The target is the bacterial ribonuclease VapC.

Target sequence: MRQIFVDTSFWYAHAFAGDPHHQEAAAFLNHISATLVTSNFVFDELMTILRYDFGHHVAVKYGKHLRESKICTLIRLNADDEETAWSLFLKYGDQNFSFTDCTSFALMRRLGINEAAAFDGHFDAAGFIRLPEVPLRKNPR

Starting nanobody, numbered sequentially along the chain: QLQLVESGGGLVQAGGSMRLSCAASRNIGRKHMGWHRQAPGKQRELVAKIKGVSITYADSVKGRFTISRDNTKNTVYLQMNSLKVEDTAVYYCAAGYFSGYPPYWGQGTQVTVSS

Folding the sequences together gives this model.
């Protein structure tokens, strides 16, 4: 069964019509036939930035969609995952990975998930396959 | 929504200095901030980016340009020294949370370097 981890950058692009990757995010979700997985740490980060950028109403509306989703499983990291994430955070001192990134990597390792839906280069840098298979946009217009 | 407004551009002689400012309408806190430029007939390119304590410069401006931010004023600066004719471009301020293409852009400010 194909599983894809979904990163904060992907959710944000999907939630914000003005994001340069919005159309790619929407098309991906419309056509994907895999089990989607995200984490409580991604959810935390997403709720925070949606609230700051778009207000409480938008964050709550999008958060409810994720919590009630039939196509995406929100997984809570266990203590071992968090210890692994801490170890990765220590190991990658020369990378600009957030702790949330490291929690994602830890969960993906435990679940055997090799593919991530993201519009952030960190998953490629960590050796995962980034989806959708489109170039990250680098310049406007 | 967040709005970015650049200022400080204009005409300057080669070898001169100029400081660009980018005022944000809201707290820029955790956002990654950057300066990009677009010369006539060319694609827009990254000039400088500040991500917390991490700073990245394009090779063509290293040692000459300095990016900084003042979170109390919600402002990002680009100090440009030893300016060259090749630095002539429209300079844009940009903001985002992720390493990809940022969703928030200013309208741009023209910098013209004359010989």
């Amino acid at each position: 069964m194909r599983q894809i981890f979904v990163d904060t950058s992907f959710w944000y692009a999907h939630a914000f019509a003005g994001d340069p990757h919005h159309q790619e995010a929407a098309a991906f979700l419309n056509h994907i036939s895999a089990t989607l997985v995200t984490s409580n740490f991604v959810f935390d980060e997403l709720m925070t930035i949606l609230r700051y950028d778009f207000g409480h109403h938008v964050a709550v509306k999008y958060g409810k969609h994720l919590r009630e989703s039939k196509i995406c499983t929100l997984i809570r990291l266990n203590a071992d995952d968090e210890e692994t994430a801490w170890s990765l955070f220590l190991k990658y001192g020369d990378q600009n990975f957030s702790f949330t990134d490291c929690t994602s990597f830890a969960l993906m390792r435990r679940l055997g998930i090799n593919e991530a839906a993201a519009f952030d280069g960190h998953f490629d840098a960590a050796g995962f396959i980034r989806l959708p298979e489109v170039p990250l946009r680098k310049n406007p217009r | 929504q967040l709005q970015l407004v650049e200022s400080g551009g204009g005409l300057v002689q080669a070898g001169g200095s100029m400081r660009l400012s980018c005022a944000a309408s809201r707290n820029i806190g955790r956002k990654h901030m950057g300066w990009h430029r677009q010369a006539p007939g060319k694609q827009r390119e990254l000039v400088a980016k500040i991500k917390g304590v991490s700073i990245t410069y394009a090779d063509s401006v290293k040692g000459r340009f300095t990016i900084s931010r003042d979170n109390t004023k919600n402002t990002v600066y680009l100090q440009m020294n030893s300016l060259k004719v090749e630095d002539t471009a429209v300079y844009y301020c940009a903001a985002g949370y992720f390493s990809g293409y940022p969703p928030y852009w200013g309208q741009g400010t023209q910098v013209t370097v004359s010989s």

All structures and effects on binding are computed rather than measured.

## Variant 1: K51Y and P103A

In the binder, K51 of CDR2 grazes target N96, while P103 of CDR3 rests on target F16 and D19. Predicted binding with K51Y and P103A worsens sharply. No reliable pose emerges. Losing the proline's packing may contribute, but the edits cannot be separated, and the starting design remains the parent sequence.

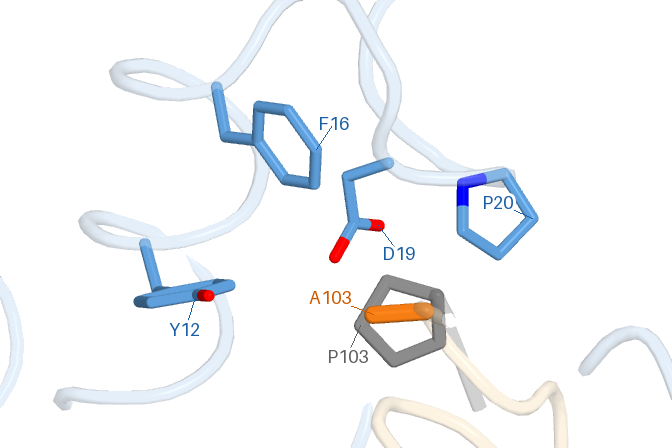
P103A, overlaid on the parent's pose near target Y12, F16, D19 and P20, with the old side chain gray, the new one orange and target residues blue. Throughout, dashed lines are the polar contacts of just the one model drawn; the text goes by what most predictions agree on, which may be fewer bonds.

## Variant 2: G100S and P103S

Binder G100 only brushes target F119 and R137, and P103 lies against target F16 and D19. Put simply, G100S with P103S is predicted to make the binder stick more tightly.

S100 hydrogen-bonds to target D120 and the G121 backbone, while S103 and binder Y101 both bond to target D19. Binder R30 also gains packing against target Y52. Small hydroxyl side chains plausibly suit these aspartates, though neither edit can be credited alone. Both carry forward.

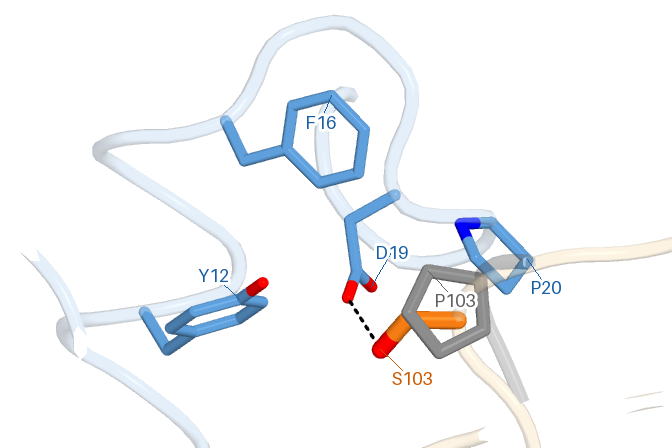
P103S beside target Y12, F16, D19 and P20.

## Variant 3: Y97H

Binder Y97, in CDR3, nestles against target Y12, I49 and D53 and hydrogen-bonds to that aspartate. With Y97H present, the binder's hold is expected to tighten. Histidine keeps the same contacts, so they do not explain the gain, although its smaller ring may fit more comfortably. The edit joins the parent sequence.

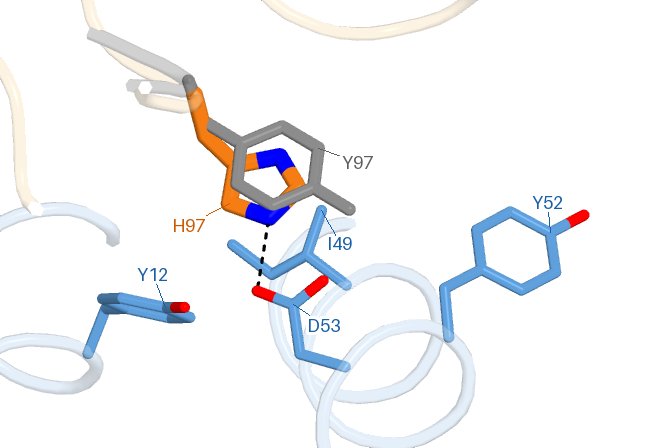
Y97H among target Y12, I49, Y52 and D53.

## Variant 4: V53G and H97Y

Binder V53, in CDR2, has no stable target contact, whereas H97 meets target Y12, I49 and D53. Evaluated together, V53G and H97Y hurt predicted binding. Contacts at both positions are unchanged. The result agrees with the earlier preference for histidine, though glycine may also loosen CDR2. Neither edit is kept.

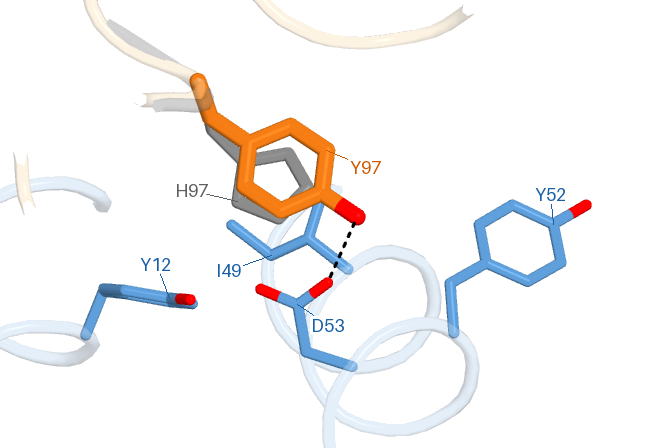
H97Y among target Y12, I49, Y52 and D53.

## Variant 5: Y101L

Binder Y101, in CDR3, hydrogen-bonds to target D19 and lies across D19, P20, H21 and F119. In terms of predicted binding, Y101L is a step backward from the parent sequence. Leucine retains only the H21 contact, and binder S100 loses its bond to target D120. Tyrosine, which stays, probably supports this part of the loop through both its ring and its hydroxyl.

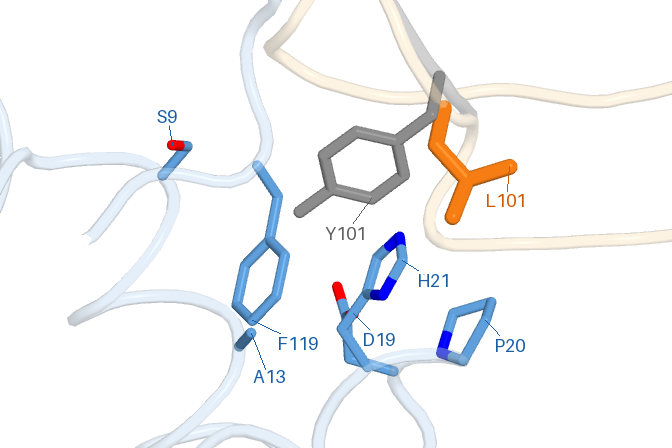
Y101L with target residues including D19, P20, H21 and F119.

## Variant 6: R30V and H97F

Binder R30, in CDR1, leans on target Y52, and H97 sits against target Y12 and I49 while bonding to D53. R30V and H97F within the binding region strongly disfavor modelled binding. The variant cannot be placed with confidence. Phenylalanine's ring cannot supply histidine's hydrogen bond and valine lacks arginine's reach, so either could be responsible. Both are dropped.

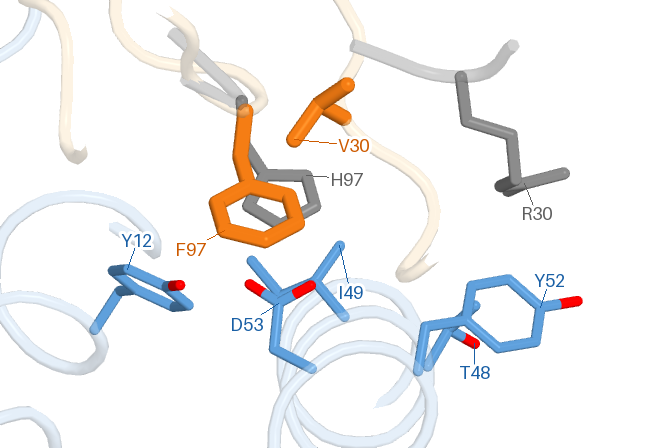
H97F and R30V, overlaid on the parent's pose near target Y12, T48, I49, Y52 and D53.

## Variant 7: S100L

Binder S100 hydrogen-bonds to target D120 and the G121 backbone. Computed binding with S100L worsens greatly. Leucine still touches both residues but bonds to neither. A hydrocarbon against a carboxylate is probably a poor substitute for a hydroxyl, and serine is retained.

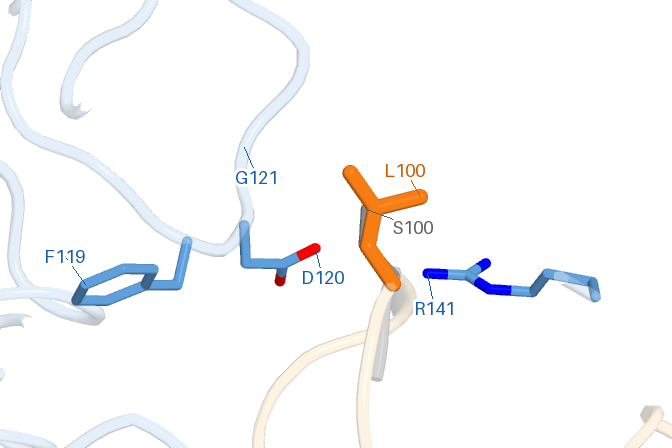
S100L beside target F119, D120, G121 and R141.

## Variant 8: K31Y

Binder K31, in CDR1, forms a salt bridge with target D53. In short, K31Y makes the modelled binder stick more tightly.

Tyrosine hydrogen-bonds to target D53 and packs against both it and Y52, while binder R26 gains a bond to the Y52 backbone. A salt bridge is thus not always the best use of a position: the ring seems to add packing while the aspartate keeps a polar partner. K31Y enters the parent sequence.

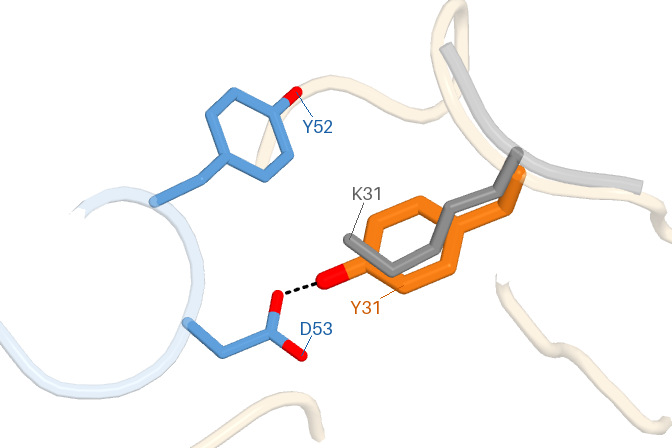
K31Y beside target Y52 and D53.

## Variant 9: R26V and S99Y

Binder R26, in CDR1, hydrogen-bonds to the backbone of target Y52, and S99, in CDR3, to target D120. With R26V and S99Y present, the binder's hold is expected to loosen markedly. There is no trustworthy pose to inspect. Tyrosine may crowd the serine's site, and valine has no side-chain donor to replace arginine's. Both edits are discarded.

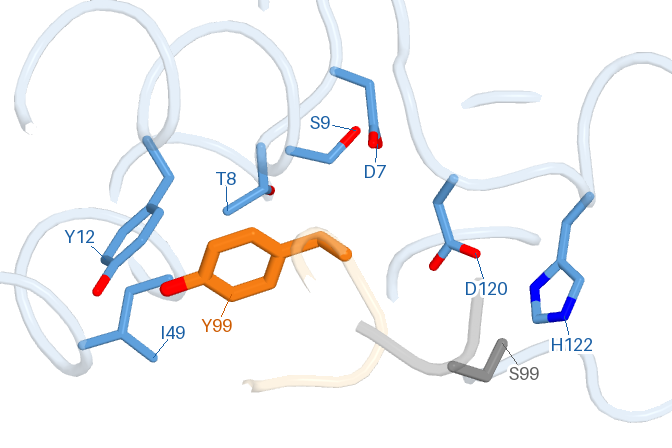
S99Y, overlaid on the parent's pose near target residues including T8, S9, D120 and H122.

## Variant 10: Y31W and P102Q

Binder Y31 engages target Y52 and D53, while P102, in CDR3, skims target P20. On evaluation, Y31W and P102Q hurt predicted binding severely.

Tryptophan makes only faint contact with target D53, and glutamine stays as peripheral as proline. New framework contacts, from R44 to target N139 and W105 to target P140, do not compensate. Losing the tyrosine's packing and hydrogen bond is the likelier cause, though it is not isolated. The parent sequence stands.

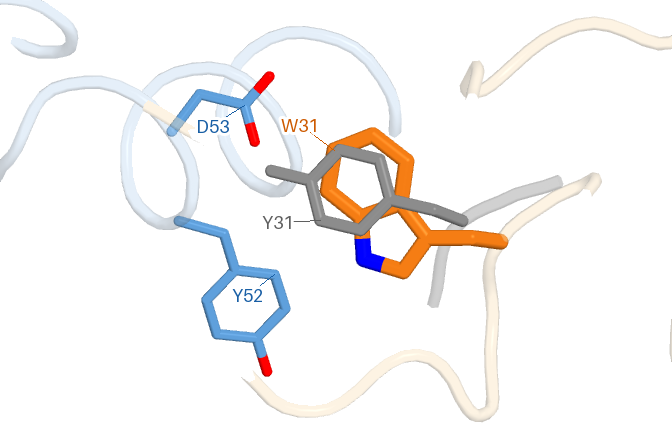
Y31W beside target Y52 and D53.

## Variant 11: T56E

Binder T56, in CDR2, makes no lasting contact with the target. For computed binding, T56E is a large step backward from the parent sequence. The pose becomes uncertain, and contacts offer no explanation. Added negative charge might disturb the loop or be unwelcome near an acidic site. Threonine stays.

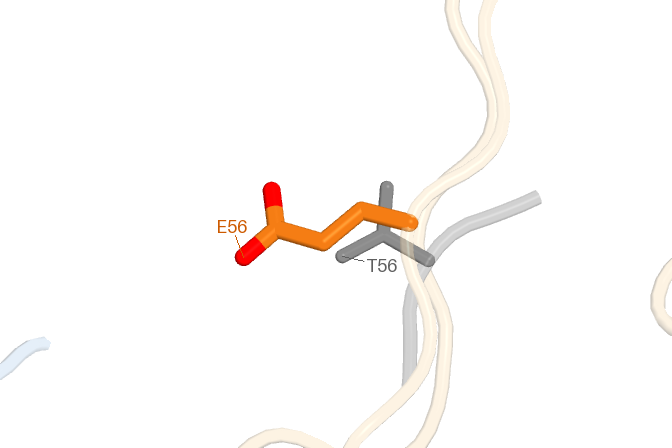
T56E, with no target residue close enough to draw.

## Variant 12: Y101V and Y104W

Binder Y101 spans target D19, P20, H21 and F119. Y104, also in CDR3, hydrogen-bonds to target Y12 and D53 and rests on F16. Y101V and Y104W in this loop disfavor predicted binding.

Valine touches target F119 and D120 but loses the D19 bond. Tryptophan keeps the Y12 bond and packs against target F16, D53 and F54, without bonding to D53. Binder Q1 loses its packing, and S100 its bond to target D120. The lost interactions plausibly outweigh the new ones, and neither edit is kept.

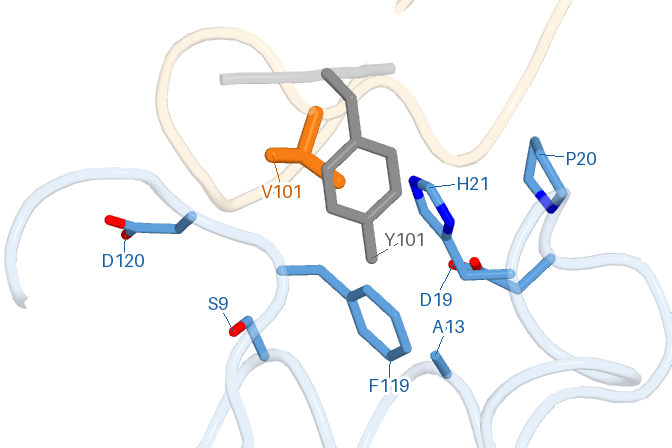
Y101V with target residues including D19, P20, H21, F119 and D120.

## Variant 13: V53T and P102F

Binder V53 has no consistent target partner, and P102 only grazes target P20. Predicted binding with V53T and P102F improves.

Neither new side chain gains a contact. Instead, hydrogen bonds appear from binder S99 to target H122, from the S100 backbone to target D120, and from Y101 to the backbone of target H21, although Y101 leaves target P20. This suggests an indirect adjustment of CDR3, with the share of each edit unknown. Both carry forward.

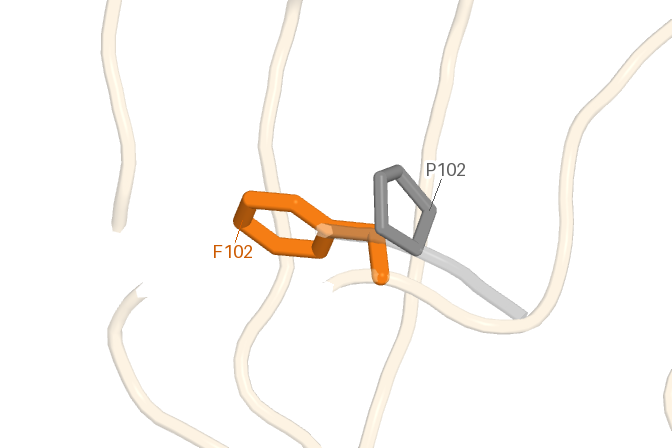
P102F, with no target residue near enough to draw.

## Variant 14: Y101R and F102I

Binder Y101 now bonds to target D19 and the H21 backbone and touches F119, while F102 brushes target P20. Put simply, Y101R with F102I is predicted to make the binder stick far less tightly.

Arginine forms a salt bridge with target D19 and still touches H21 and F119, and isoleucine remains marginal. However, the H21 backbone bond disappears, as do binder F98's packing and S100's bonds at target D120. Charge pairing apparently cannot offset these losses, and both edits are dropped.

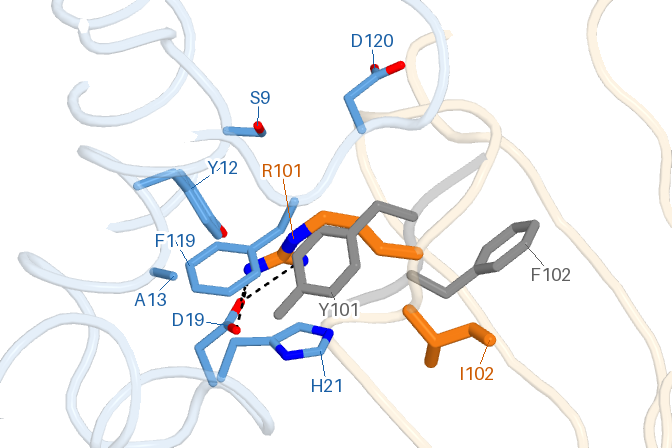
Y101R and F102I with target residues including D19, H21, F119 and D120.

## Variant 15: S103G

Binder S103 sits against target Y12 and hydrogen-bonds to target D19. With S103G present, the binder's hold is expected to loosen greatly. Glycine merely skims target F16, G18, D19 and P20, and the backbone-mediated bonds from binder S100 to target D120 and Y101 to target H21 vanish. Serine, which stays, probably anchors the loop and steadies its neighbors.

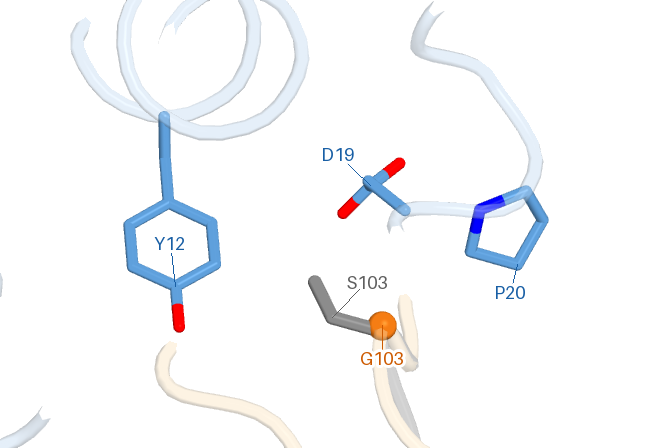
S103G beside target Y12, D19 and P20.

## Variant 16: H97Y and F102P

Binder H97 contacts target Y12, I49 and D53, and F102 lightly touches target P20. Evaluated as a pair, the reversions H97Y and F102P hurt predicted binding substantially.

Their own contacts are unchanged. Binder Y101 regains target P20 but loses its H21 backbone bond, while target D120 loses binder F98's packing and S100's backbone bond. A shift in loop shape is again plausible. Neither reversion is kept.

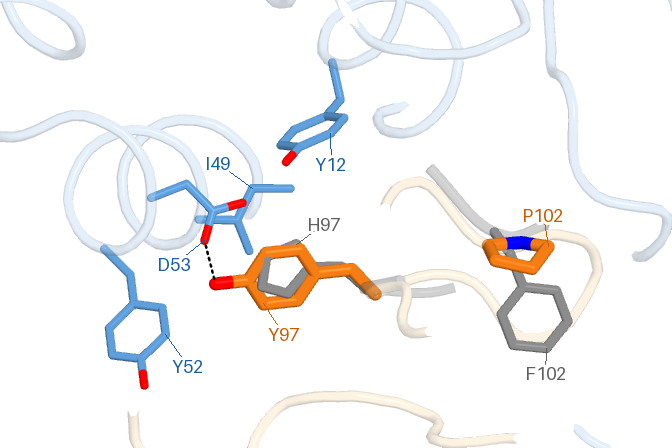
H97Y and F102P with target Y12, I49, Y52 and D53.

## What the predictions favor

The best design carries K31Y, V53T, Y97H, G100S, P102F and P103S. Its interface is modelled with confidence, and its predicted binding is far better than that of the start.

Final sequence: QLQLVESGGGLVQAGGSMRLSCAASRNIGRYHMGWHRQAPGKQRELVAKIKGTSITYADSVKGRFTISRDNTKNTVYLQMNSLKVEDTAVYYCAAGHFSSYFSYWGQGTQVTVSS

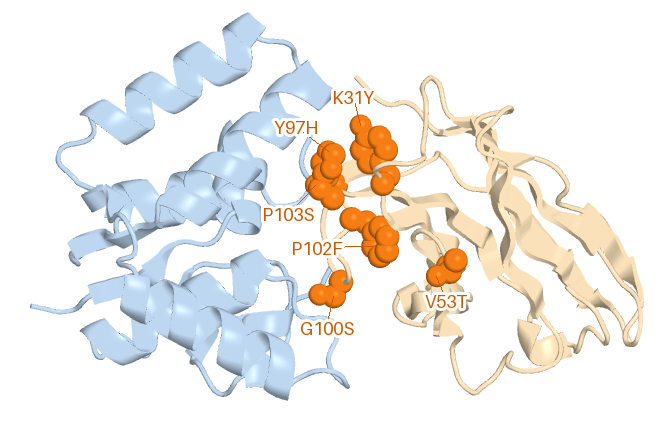
The final complex, with the target pale blue, the binder pale orange and side chains that differ from the start as orange spheres.

The predictions favor a binder that offers hydrogen bonds to target D19, D53 and D120 and lays rings against the surrounding surface. Around target D53, they favor tyrosine at binder position 31 and histidine at 97, alongside Y104, with R26 and R30 engaging target Y52. Binder F98, never edited, covers target T8, S9, Y12, I49 and D120.

Toward target D120 and D19, they favor serines at binder positions 100 and 103 and tyrosine at 101, with S99 bonding to target H122. Binder T53 and F102 are favored as a pair, probably indirectly.

The predictions argue against removing the hydroxyl side chains at 100, 101 or 103, and against glutamate at 56. Bulkier residues at 31, 99 and 104 also appear unfavorable, although each was tried only alongside another edit.